Nanobody mutations at an acylphosphatase surface

The starting design is a 118-residue nanobody that sits against a Parcubacteria group acylphosphatase, meeting it with all three CDRs and part of the framework. Structures and changes in binding alike come from computation, not measurement.

Target sequence: MERMFFRVIGLVQGVFFRESARTVAKSLGITGFVRNDADGSVVITAEGNGEALQKLEEWCKKGTEWSRVDRVESRKDTATGEFTGFEIR

Starting nanobody: EVQLVESGGGLVQPGGSLRLSCTASGMIFGKNIMGWYRQAPGNQRELAATITRGGATKYADSVKGRFTISRDKNTVYLQMNSLKPEDTAVYYCHLAIKGEDGSIEEYWGQGTQVTVSS

Here is the predicted structure of the unmutated complex.
Amino acid sequence: MERMFFRVIGLVQGVFFRESARTVAKSLGITGFVRNDADGSVVITAEGNGEALQKLEEWCKKGTEWSRVDRVESRKDTATGEFTGFEIR
Amino acid sequence: EVQLVESGGGLVQPGGSLRLSCTASGMIFGKNIMGWYRQAPGNQRELAATITRGGATKYADSVKGRFTISRDKNTVYLQMNSLKPEDTAVYYCHLAIKGEDGSIEEYWGQGTQVTVSS
């Protein structure tokens, strides 16, 4: 089990990014959460297998039909197993 | 139930202008996106312009600088300037809202024809 942090930069708030990220994460068996950050970005903390996390990252680079993703910053963290599902915060 | 009522299409010469409008009837609460899609004969429907509830806009590259999307509450407008024959299409109003179960619900207008021809 691995853990990743993503920061998604662009036109990404108000475009159903968090809702769509939750749907994708759940389909991949990923736990964690997604939230809007005050700087206009969307941030994700995600735990799951490496292949699933890579697929979530690739989705984040595309986003929703209504978003414009300019950049995805990612960082690998130590997995904790603290999450039971994937939440919108 | 939400319904979308479009108007403003028509026949115009190249270089001309048209203004489309679309009003969403019914109760719309929370996060939503309104916009315009277009479909030329033989092509797939494509996004032309969208605007969030907060006013952030997105445009297809083919219309940037010529089209301007705006909104006033539940009414969305598309100002189309410098029209070209390739802008000929049926233009559909679109609304995306958050459903009760957290899903995204999408609504479409009936379409209004825009024809750019000499």
């Amino acid at each position: 089990m691995e853990r990743m942090f993503f920061r998604v930069i662009g036109l990404v708030q108000g475009v159903f990014f968090r809702e769509s990220a939750r749907t994708v994460a759940k389909s991949l068996g990923i736990t964690g959460f997604v939230r809007n950050d005050a700087d206009g970005s969307v941030v994700i903390t995600a735990e799951g297998n490496g292949e699933a996390l890579q697929k979530l990252e690739e989705w984040c680079k595309k986003g929703t039909e209504w978003s414009r993703v300019d950049r995805v910053e990612s960082r690998k963290d130590t997995a904790t197993g603290e999450f039971t599902g994937f939440e919108i915060r | 139930e939400v319904q979308l009522v479009e108007s403003g299409g028509g026949l115009v010469q190249p270089g001309g202008s048209l203004r489309l409008s679309c009003t969403a009837s019914g109760m719309i609460f929370g996060k939503n996106i309104m916009g315009w899609y277009r479909q030329a004969p033989g092509n797939q429907r494509e996004l032309a312009a969208t605007i969030t509830r907060g006013g952030a806009t997105k445009y297809a590259d083919s219309v940037k600088g010529r089209f301007t999307i705006s909104r006033d509450k539940n009414t969305v407008y598309l100002q189309m300037n410098s029209l070209k024959p390739e802008d000929t299409a049926v233009y559909y109003c679109h609304l995306a809202i958050k459903g009760e179960d957290g899903s995204i619900e999408e609504y479409w207008g009936q379409g209004t024809q825009v024809t750019v021809s000499s």

Numbering is sequential along each chain and follows no antibody scheme. The target's loop residue W66 is surrounded by the binder's I33 (CDR1), Y37 (framework), T50 and K58 (CDR2), and H94, A96, I104 and E106 (CDR3). I33 and I104 also touch target F16, while the binder's K31 and K98 form salt bridges with E19 on a target helix. Each candidate is compared with the template, the best design so far.

Consider I33->V in CDR1. The predicted affinity falls far below the template's. Isoleucine rests against target V15, F16 and W66, whereas the valine candidate has no reliable pose, so the effect of losing a methyl group cannot be traced to a contact.

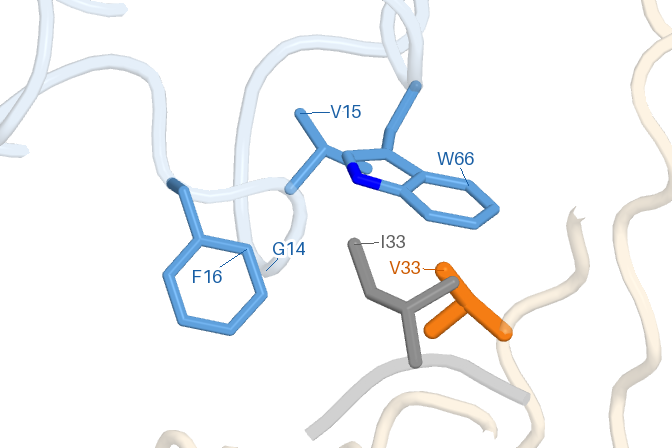
I33->V, with the old side chain in gray, the new one in orange and target G14, V15, F16 and W66 in blue. Throughout, dashed lines are the polar contacts of just the one model drawn; some don't hold up in repeat predictions, and the text doesn't count them.

When G54->E is modelled in CDR2, the stability of the complex is about unchanged. Glycine makes no lasting contact and glutamate only grazes target G14, which suggests a peripheral position.

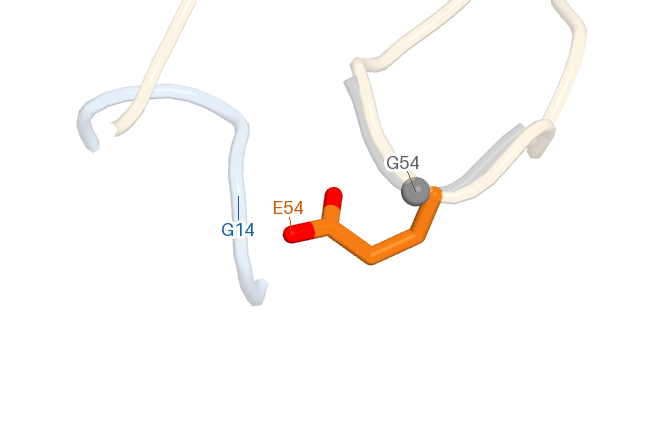
G54->E beside target G14.

I104->N in CDR3 produces looser predicted binding. Isoleucine lies against target F16 and W66, and with asparagine the binder's placement is uncertain. A polar amide is probably a poor partner for these aromatic rings.

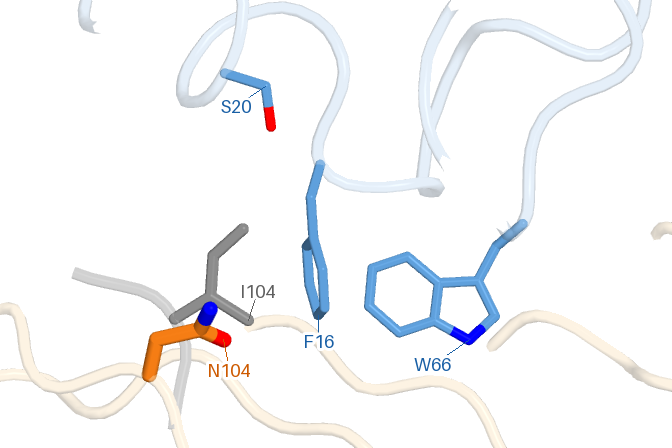
I104->N with target F16, S20 and W66.

With I33->L, binding drops sharply, per the model. Leucine matches isoleucine in size but branches farther from the backbone, and no dependable pose emerges. Shape may therefore matter beside target V15, F16 and W66.

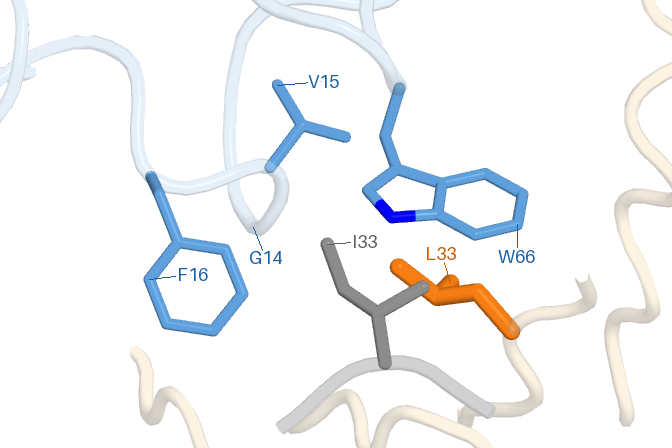
I33->L with target G14, V15, F16 and W66.

For predicted binding, I97->R in CDR3 is roughly neutral. Either side chain only brushes target F16, and binder T50 loses contact with W66 at no evident cost.

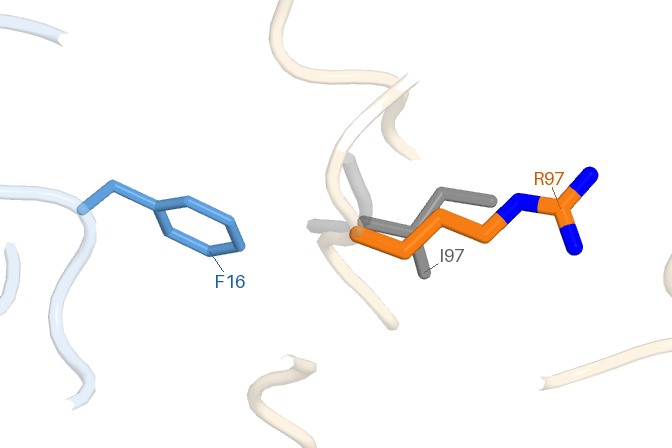
I97->R beside target F16.

Next is G102->K in CDR3, which greatly lowers the computed affinity. Glycine sits just within reach of target E19, but the lysine candidate cannot be placed with confidence. The loop may need glycine's flexibility or small size, though no contacts confirm this.

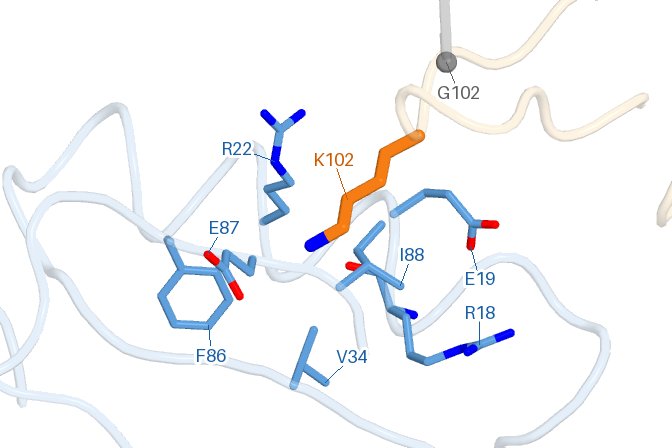
G102->K laid onto the template's pose, with target R18, E19, R22, V34, F86, E87 and I88.

When K98->L is modelled in CDR3, the complex is stabilized. Lysine's salt bridge to target E19 gives way to leucine packing against F16 and E19. Binder A96 also reaches F16, while K31 loses touch with G14. Covering the aromatic ring seems worth more than the ion pair, and this candidate becomes the template.

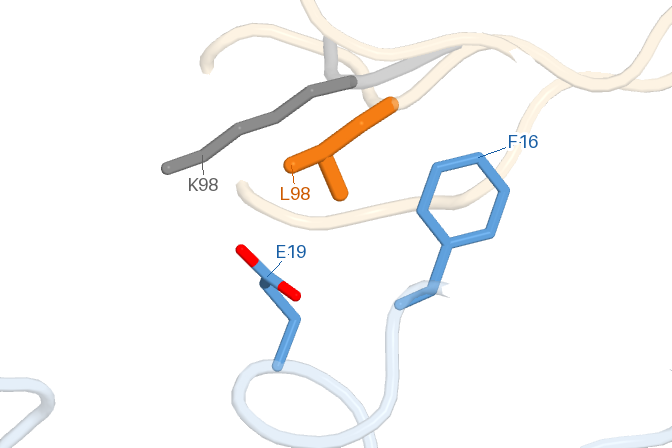
K98->L with target F16 and E19.

I104->R produces much looser predicted binding than the new template. Arginine keeps isoleucine's contact with target W66 but loses F16, probably because its long, charged side chain fits poorly against the two rings.

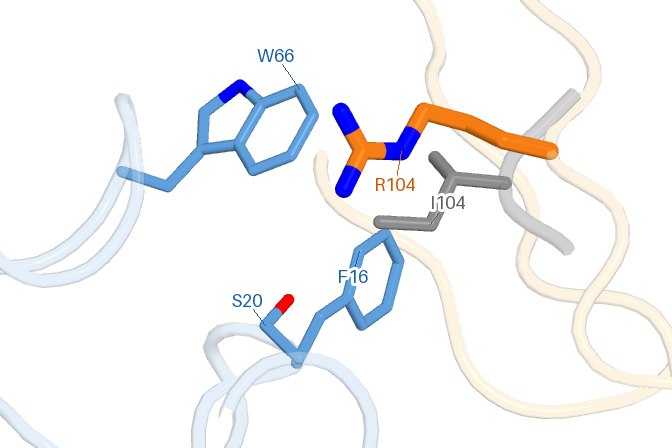
I104->R with target F16, S20 and W66.

With I33->V, now alongside L98, binding rises, per the model. Valine retains target F16 and W66 but not V15, while binder K31 regains G14 and A56 settles against L11. The same mutation was strongly unfavorable in the starting design, so its effect depends on position 98. Perhaps the extra packing from L98 lets the binder seat well with a smaller residue here. V33 joins the template.

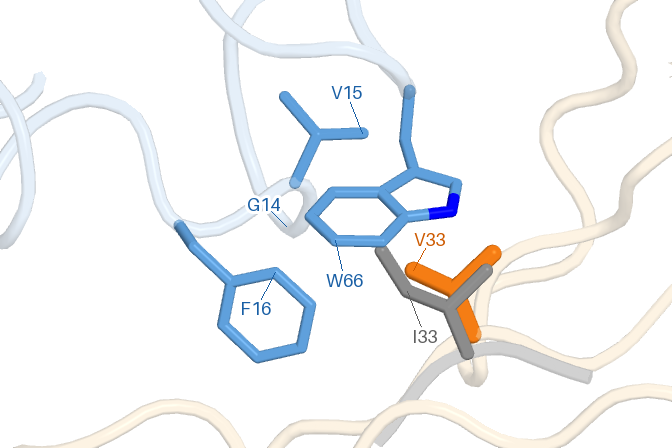
I33->V in the L98 background, with target G14, V15, F16 and W66.

For predicted binding, E106->A in CDR3 is about neutral. Glutamate touches target W66 but lies near the like charge of E65, and alanine contacts neither. The hydrogen bond to W66 also passes from binder Y37 to H94. Relief from repulsion may be offset by lost packing, and the template keeps E106.

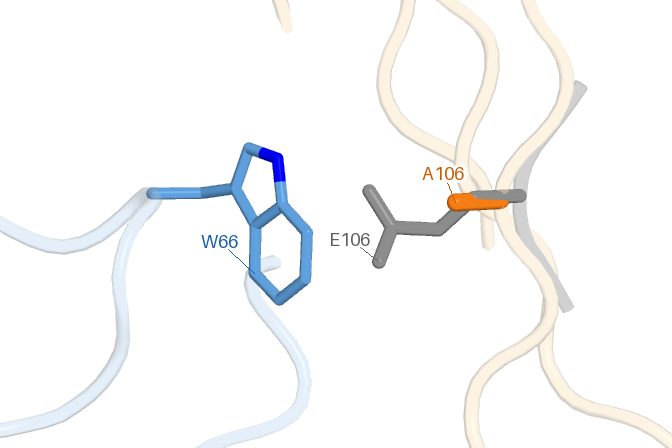
E106->A beside target W66.

Consider E106->K. Relative to the template, the predicted affinity is raised. Lysine preserves the packing on target W66 and turns the repulsion with E65 into a salt bridge. Binder H94 gains a hydrogen bond to W66, but it does so with alanine too, so the salt bridge and retained packing are the likelier explanation. K106 is carried forward.

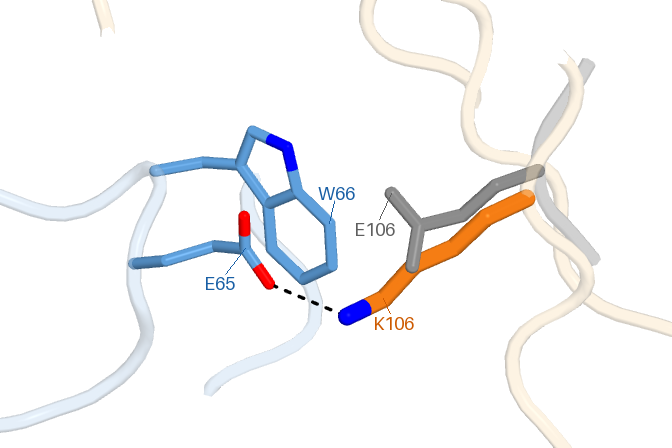
E106->K with target E65 and W66.

When H94->G is modelled in CDR3, the complex is strongly destabilized. Histidine both packs against target W66 and hydrogen-bonds to it, and glycine does neither. Binder K58 also loses its packing on S67. Removing the ring probably leaves a gap beside the tryptophan.

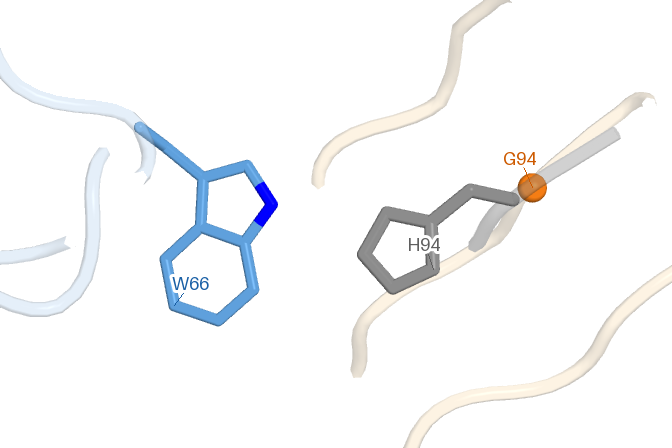
H94->G beside target W66.

K31->E in CDR1 produces roughly equivalent predicted binding. Lysine pairs with target E19 and lies near the like charge of R18, and glutamate reverses that arrangement. Both touch G14 and F16, and glutamate adds hydrogen bonds to the backbone of V15 and F16 without a net gain. The neighboring opposite charges seem to balance out, and K31 stays.

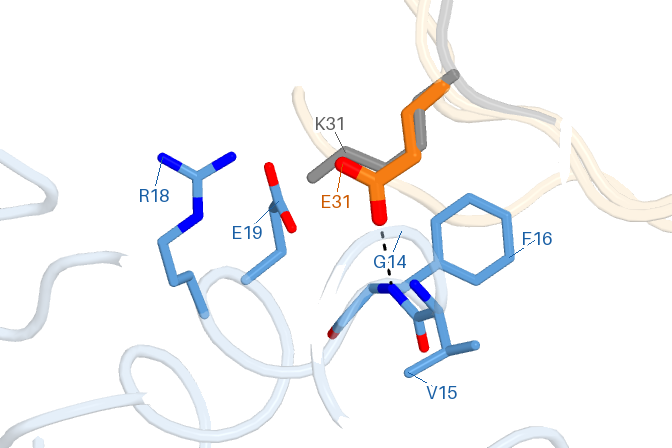
K31->E with target G14, V15, F16, R18 and E19.

With V33->A, binding drops steeply, per the model. Alanine still reaches target F16 and W66 but lacks the V15 contact that valine makes in the current template. Binder T50 moves onto W66, while H94 loses both its packing and its hydrogen bond there, and K31 leaves G14. Alanine appears too small to support the surrounding contacts.

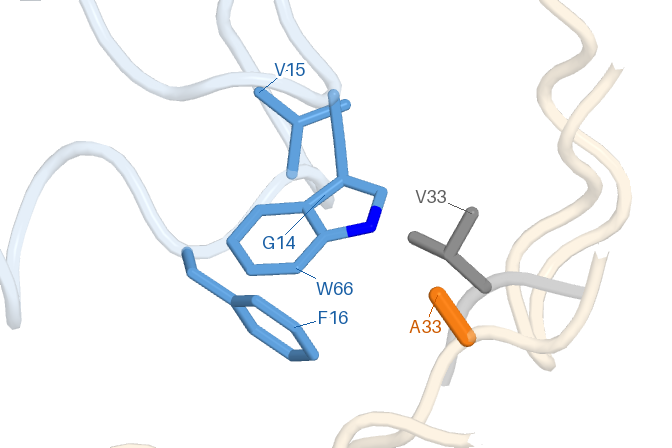
V33->A with target G14, V15, F16 and W66.

For predicted binding, I104->M is detrimental. Methionine touches target F16 and W66 just as isoleucine does, so the contacts do not explain the loss. A flexible, unbranched chain may fit less snugly.

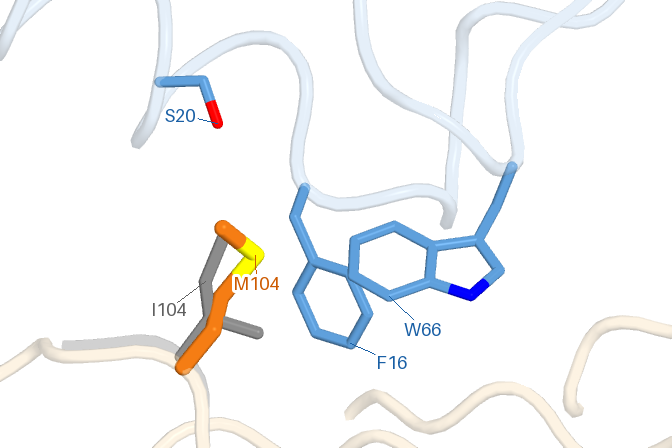
I104->M with target F16, S20 and W66.

Take I104->D. The computed affinity is far lower than the template's, and no trustworthy pose replaces isoleucine's packing on target F16 and W66. Burying a carboxylate against these rings is likely costly, consistent with the other polar residues tried here.

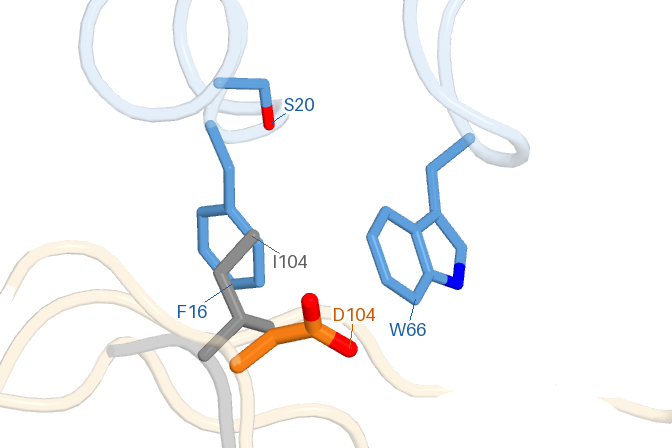
I104->D with target F16, S20 and W66.

The best design overall carries I33->V, K98->L and E106->K. Its predicted binding is far stronger than the starting design's, and its interface is modelled with confidence.

Final nanobody: EVQLVESGGGLVQPGGSLRLSCTASGMIFGKNVMGWYRQAPGNQRELAATITRGGATKYADSVKGRFTISRDKNTVYLQMNSLKPEDTAVYYCHLAILGEDGSIEKYWGQGTQVTVSS

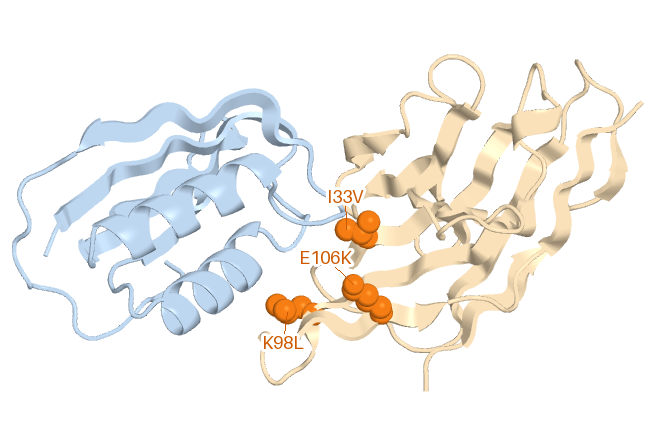
The whole final complex, with the target in pale blue, the binder in pale orange and the side chains that differ from the start as orange spheres.

The predictions favor a binder that covers the target's F16 and W66 with closely fitting, mostly nonpolar side chains. Binder position 104 prefers isoleucine to every alternative tried, and H94 supplies both packing and a hydrogen bond to W66. Position 98 does better with leucine than lysine, although in the final model it touches E19 while neighboring A96 covers F16. Position 33 favors a beta-branched residue, with valine preferred only once L98 is present. At 106, lysine complements target E65 while still lying against W66. Binder Y37, K58 and A56 complete the interface at target E65, S67 and L11, but their importance is untested.

Binder positions 31, 54 and 97 tolerate the charged residues tried. The predictions disfavor polar, charged or methionine side chains at 104, glycine at 94, lysine at 102, and alanine or leucine at 33, though leucine is tested only in the starting design.